# Designing a nanobody against a Sulfolobaceae thiamine-binding protein domain-containing protein

Target sequence, possibly one domain of the protein: MSSSYTTQKFFAIGKIDTLDVPEEVTLTGDHRHISGAVDEAIDRLKEFLRREGMKGKFTARIEVFVKDEENSNLVESIKTRISI

Starting nanobody (VHH): QVQLVESGGGLVQAGGSLRLSCAASERISDNWAMGWFRQAPGKEREFVAAILGNGVRTDYADSVKGRFTISRDNNKNTISLQMNSLKPEDTAVYYCAANDEGILSRKERYYNHWGQGTQVTVSS

Structure prediction before any mutation:
Amino acid sequence: MSSSYTTQKFFAIGKIDTLDVPEEVTLTGDHRHISGAVDEAIDRLKEFLRREGMKGKFTARIEVFVKDEENSNLVESIKTRISI
Amino acid sequence: QVQLVESGGGLVQAGGSLRLSCAASERISDNWAMGWFRQAPGKEREFVAAILGNGVRTDYADSVKGRFTISRDNNKNTISLQMNSLKPEDTAVYYCAANDEGILSRKERYYNHWGQGTQVTVSS
Repeated sequence: MSSSYTTQKFFAIGKIDTLDVPEEVTLTGDHRHISGAVDEAIDRLKEFLRREGMKGKFTARIEVFVKDEENSNLVESIKTRISI
Repeated sequence: QVQLVESGGGLVQAGGSLRLSCAASERISDNWAMGWFRQAPGKEREFVAAILGNGVRTDYADSVKGRFTISRDNNKNTISLQMNSLKPEDTAVYYCAANDEGILSRKERYYNHWGQGTQVTVSS
């Protein structure tokens, strides 16, 4: 191992699978864990839906990326249900 | 308060190229989204291209795919739009726009910061 230690950072992009919302709605901040990025993505999608006056059940897609110096690599793709 | 200033517009013959730049008055966070819109005389303003501040996602209007490329520079204060294979129908005022919510969207209502625009004229 080199003398430098790289702490992994994760971020997520969330979107709602409907025609009434933008294709890619949210970009989270950096997190030390995948679960943190997922939780923030869900929270931001819920806030977006509330702001748009949407109600009901929605399918969200959440993609989590890990930062590797100058690159970001997809490490998780999650499909989940959001109720507003 | 972020100010956006476009540059690089001008007159060019069909088939030519131009590179537009948009300079921000202060450093733009990776969590922002930025894009380009354009408006021809007598028409609605339309989406051209957008990029997430960290560069992970880009989006293009169908009419410019393969000809235009949006990018962000190394110091992250500037985005650019490389426009190749220009056509007379690309003639418009081009506006730089940004939102601080990280929303990559074709809809202009999600962008709360706008430049003053730069004219691009493509002669046949």

The target site spans a loop (P22–D30), a helical face (R44, F48, R51, E52) and strand residues including F11, I13 and E63. The binder's CDR3 meets the loop and helix, while CDR2 meets the loop and strands. Numbering is sequential along each chain, not an antibody scheme.

All structures and effects on binding here come from computation, not experiment. Each candidate modifies the baseline, the best design so far.

## G102Q/K107R

Binder G102 forms a backbone hydrogen bond with target L27; binder K107 has no steady contact. Does this pair raise predicted binding?

Result: It does, and becomes the baseline. Q102 keeps that bond and adds packing and hydrogen bonds with target L27 and R44. R107 touches target P22 and forms salt bridges with E24 and E52, probably because its broad guanidinium group can reach both acids.

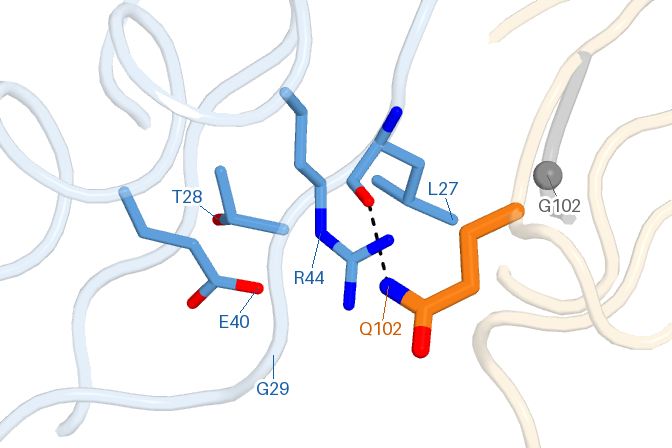
G102Q beside target L27 and R44, with the old side chain gray, the new orange and target residues blue. Dashes in these pictures mark polar contacts in a single prediction; the text follows the consensus of the predictions, so the two can differ.

## L52R/R106Y

Binder L52 rests against target L27, and binder R106 grazes target E24. True or false: these substitutions weaken predicted binding?

Result: True, greatly. No reliable pose emerges. A charge beside hydrophobic target L27 may be costly, but either substitution could be responsible.

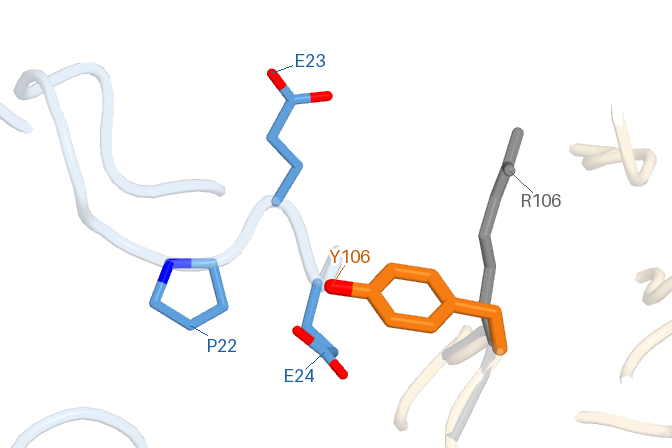
R106Y, laid onto the earlier design's pose, near target P22, E23 and E24.

## L104S/Y110I

Binder L104 pairs its backbone with target V25. Binder Y110 lies against target F48 and R51 and hydrogen-bonds to E52. Would ordering this candidate give you a better predicted binder?

Result: No, a far worse one, with no dependable placement. Isoleucine cannot replace tyrosine's hydrogen bond, which may contribute.

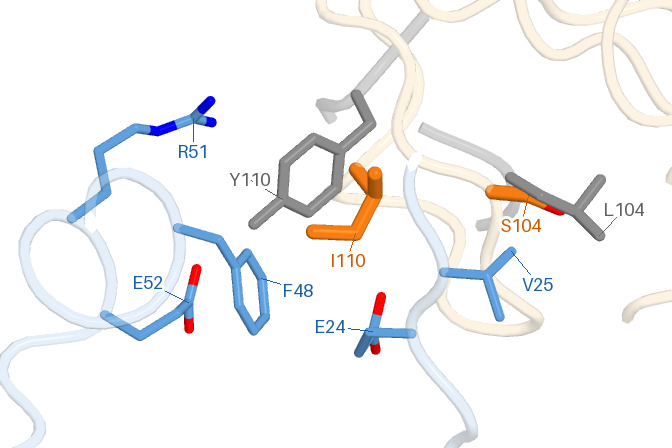
L104S/Y110I with target V25, F48 and E52.

## L52G

Binder L52 contacts target L27. Does removing its side chain raise predicted binding?

Result: It doesn't; it lowers it sharply. G52 makes no lasting contact, and binder N54 and Q102 also lose contacts with target L27. Leucine seems to support the surrounding interface.

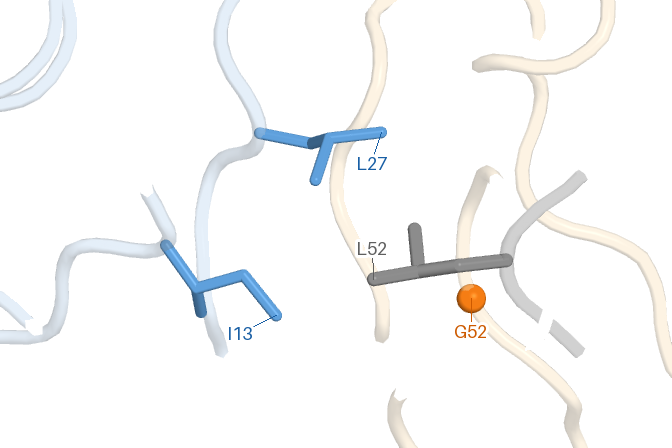
L52G near target I13 and L27.

## S105L/Y110F

Binder S105 touches and hydrogen-bonds to target E24; binder Y110 contacts target F48, R51 and E52. True or false: this candidate is expected to bind less well than the baseline?

Result: True, far less well, and its pose is uncertain. Both substitutions remove a hydroxyl bonded to a glutamate, a plausible cause.

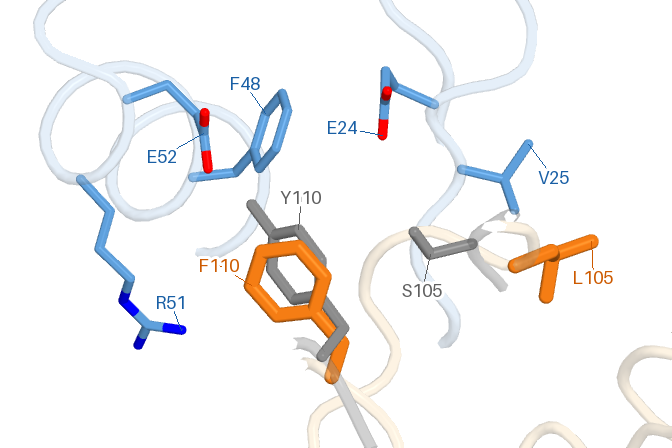
S105L/Y110F with target E24, F48 and E52.

## Q102Y/S105G

Binder Q102 hydrogen-bonds to target L27 and R44, and binder S105 to target E24. Would this pair give you a better predicted binder?

Result: No, a worse one. Y102 retains the packing and backbone pairing, but glutamine's side-chain hydrogen bonds disappear. G105 only brushes target E23, and binder Y110 loses its bond to target E52. These polar losses probably add up.

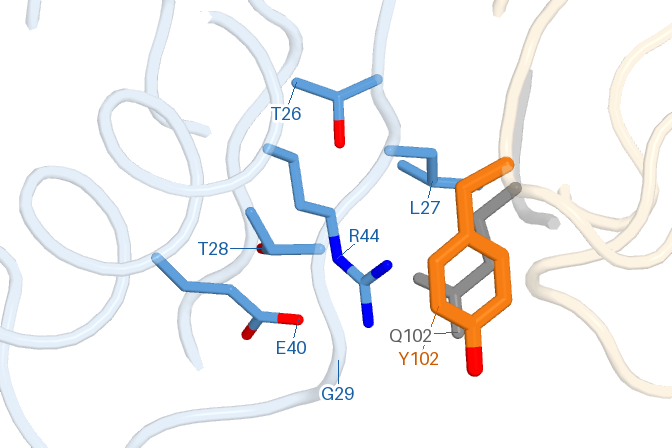
Q102Y beside target L27 and R44.

## I103Y/Y110L

Binder I103 leans on target E24, while binder Y110 meets target F48, R51 and E52. Do these substitutions raise computed binding?

Result: They don't; it falls steeply, leaving no trustworthy pose. Crowding at 103 or the missing hydroxyl at 110 could explain this.

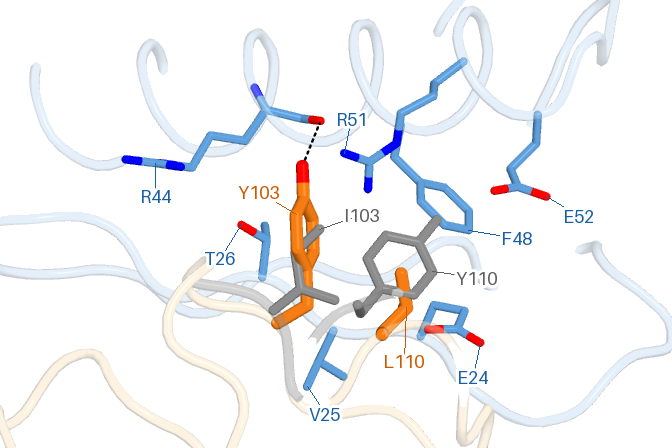
I103Y/Y110L with target E24, F48 and E52.

## Q102G

Binder Q102 engages target L27 and R44, and this substitution restores the original glycine. True or false: predicted binding weakens?

Result: False; it stays about level, and the baseline keeps Q102. G102 retains only the backbone bond to target L27, and binder R107 loses its bridge to target E52. Since this candidate differs from the start only by K107R, that substitution probably supplies most of the earlier gain.

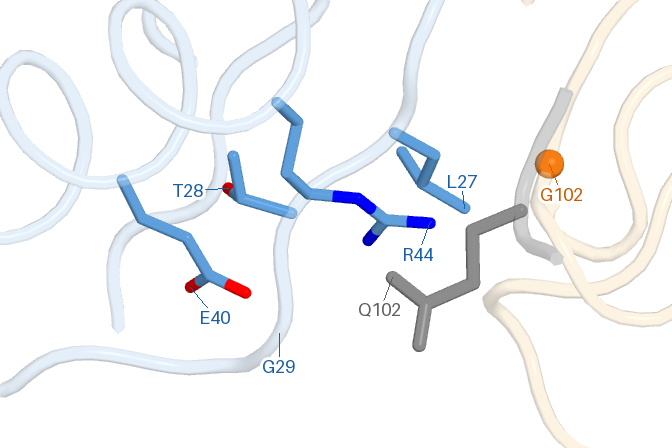
Q102G beside target L27 and R44.

## L104M/Y110R

Binder L104 bonds to target V25 through the backbone; binder Y110 contacts target F48, R51 and E52. Would ordering this pair give you a better predicted binder?

Result: Yes, and it becomes the baseline. M104 keeps the backbone bond and adds packing against target V25. R110 forms salt bridges with target E24 and E52, despite approaching positive R51. Closer packing and complementary charge may both help; neither substitution is tested alone.

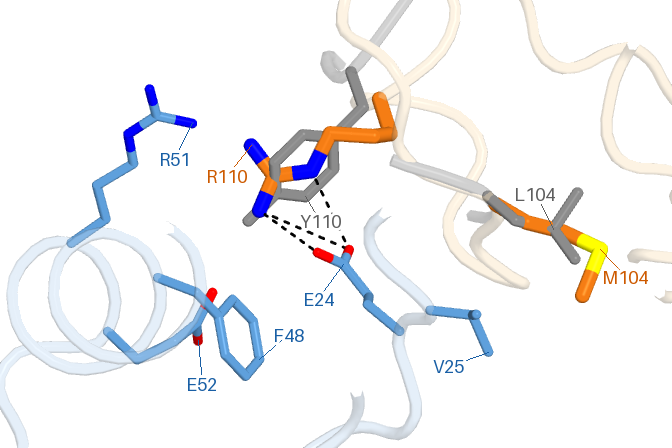
L104M/Y110R with target E24, V25, R51 and E52.

## S105K

Binder S105 sits against target E24 and hydrogen-bonds to it. Does lysine raise predicted binding?

Result: It doesn't; it lowers it drastically, and no convincing pose remains. Although lysine complements glutamate's charge, this position may need serine's short, polar side chain.

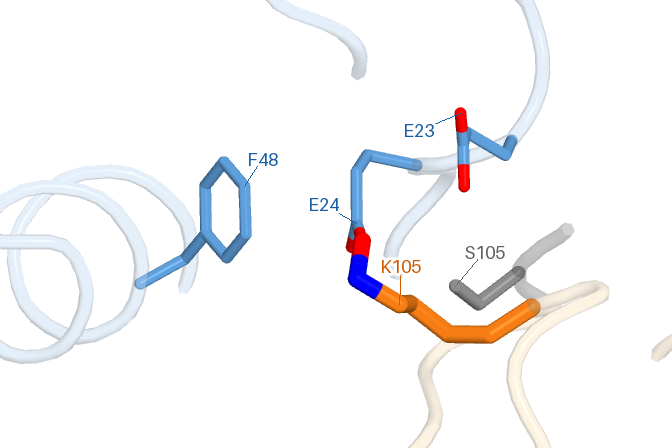
S105K near target E23, E24 and F48.

## L52V/R57T

Binder L52 now lightly touches target I13, V25 and L27. Binder R57 contacts target I13 and forms a salt bridge with E63. True or false: this pair weakens modelled binding?

Result: True, by a wide margin. V52 packs against target L27, but T57 only skims target I13. The lost salt bridge is a likely contributor.

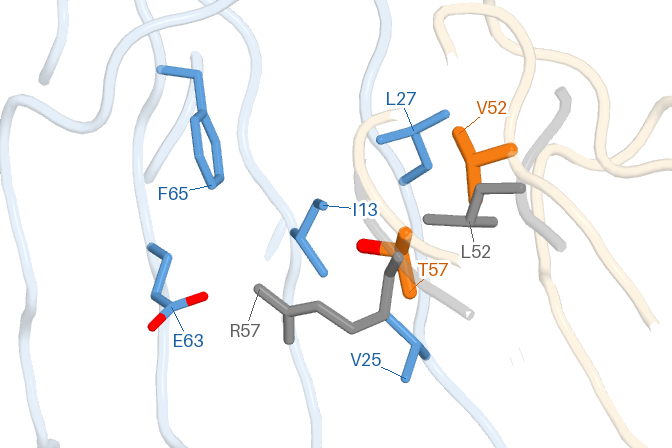
L52V/R57T with target I13, L27 and E63.

## N54R

Binder N54 rests on target F11. Would arginine give you a better predicted binder?

Result: Yes, and it joins the baseline. R54 still touches target F11 and adds a salt bridge to target D30, apparently outweighing repulsion from target K67. Binder N31 gains packing with target L27, and binder L52 with target I13 and V25, although binder Q102 loses its bond to target R44.

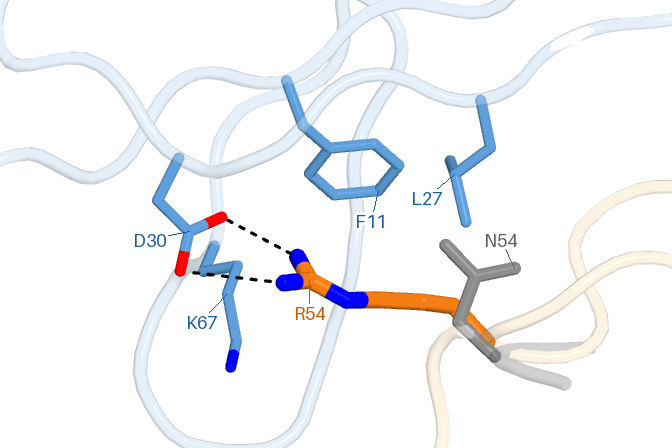
N54R with target F11, D30 and K67.

## V56I/R57Y

Binder V56 touches target F11; binder R57 engages target I13 and E63. Does this pair raise predicted binding?

Result: It doesn't; it lowers it greatly. I56 reaches target F11, F65 and S72, and Y57 lies against target I13 and V25. The added packing seemingly cannot offset losing the bridge to target E63 and binder L52's contact with target I13.

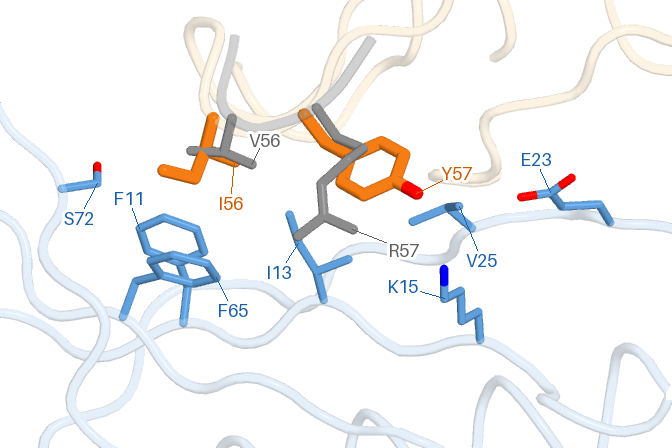
V56I/R57Y with target F11, I13, V25 and F65.

## V56M/I103R

Binder V56 contacts target F11, and binder I103 contacts target E24. True or false: this candidate is expected to bind less well than the baseline?

Result: True, far less well. M56 has no stable contact, and binder L52 loses target I13. R103 touches target F48 and forms a salt bridge with E24, but approaches R51. Lost CDR2 packing, charge repulsion or both may be responsible.

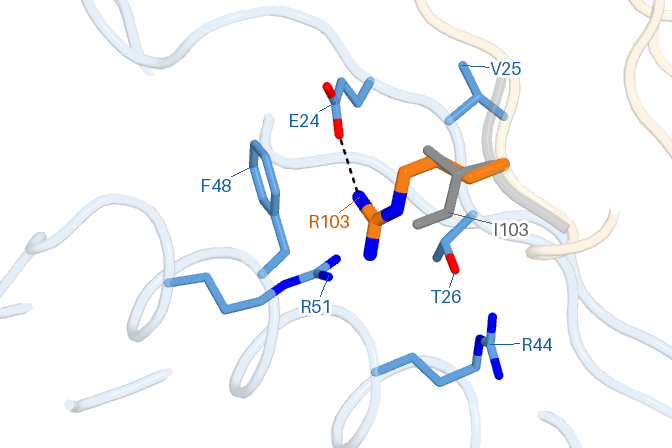
I103R near target E24, F48 and R51.

## Q102I/I103L

Binder Q102 packs and hydrogen-bonds with target L27; binder I103 touches target E24. Would ordering this pair give you a better predicted binder?

Result: No, a much worse one. I102 keeps the backbone pairing but trades its other L27 contacts for packing against target R44. L103 spreads over target E24, V25 and T26, while binder L52 loses target V25. Given glycine's earlier tolerance at 102, these contacts do not readily explain so large a drop.

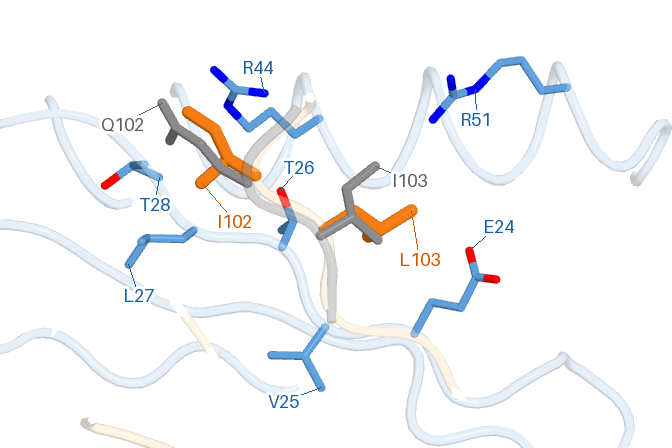
Q102I/I103L with target E24, T26, L27 and R44.

## R54T/I103L

Binder R54 contacts target F11 and D30, near K67; binder I103 meets target E24. Do these substitutions raise computed binding?

Result: They don't; they lower it. T54 touches target F11 and L27, and L103 touches target E24 and T26. The binder's own D30 gains a salt bridge with target K67, but the bridge to target D30 disappears. That loss may matter, as may I103L, shared with the previous candidate.

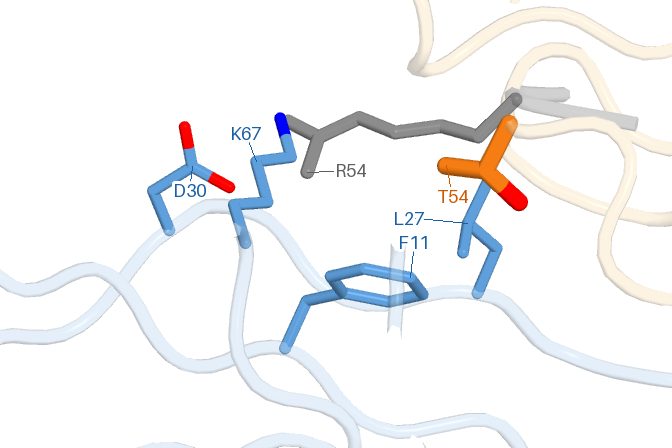
R54T with target F11, L27 and D30.

## G102Q/K107R/L104M/Y110R/N54R

The best design carries these substitutions. It has a confidently modelled interface and is predicted to bind far better than the start.

Final sequence: QVQLVESGGGLVQAGGSLRLSCAASERISDNWAMGWFRQAPGKEREFVAAILGRGVRTDYADSVKGRFTISRDNNKNTISLQMNSLKPEDTAVYYCAANDEQIMSRRERRYNHWGQGTQVTVSS

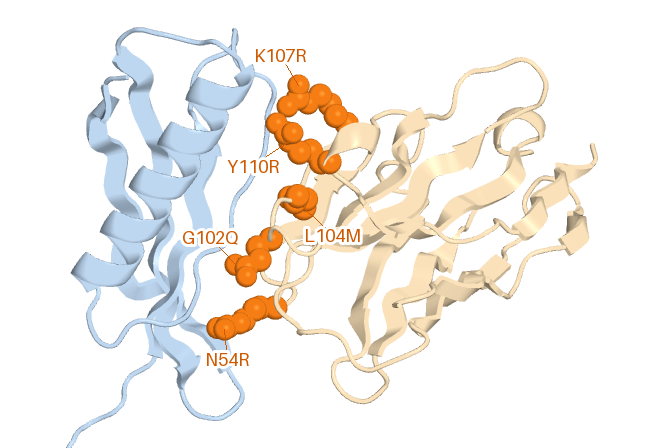
The final complex, with the target pale blue, the binder pale orange and side chains differing from the start as orange spheres.

## What this target wants

The predictions favor arginines facing the target's acids: binder 107, 109 and 110 around target E24 and E52, binder 57 at target E63, and binder 54 at target D30. Between these, the binder backbone at 102 and 104 pairs with target L27 and V25.

They also favor hydrophobic support: binder L52 against target I13, V25 and L27, binder V56 against target F11, and binder M104 against target V25. Beside target E24, the preferred binder residues remain I103 and the small, hydrogen-bonding S105.

The clearest substitutions to avoid are L52G and S105K, the latter a reminder that a nearby acid does not guarantee room for a positive side chain. Replacing R57, enlarging V56, changing I103 or making 110 purely hydrophobic also looks unfavorable, though that evidence comes only from paired substitutions.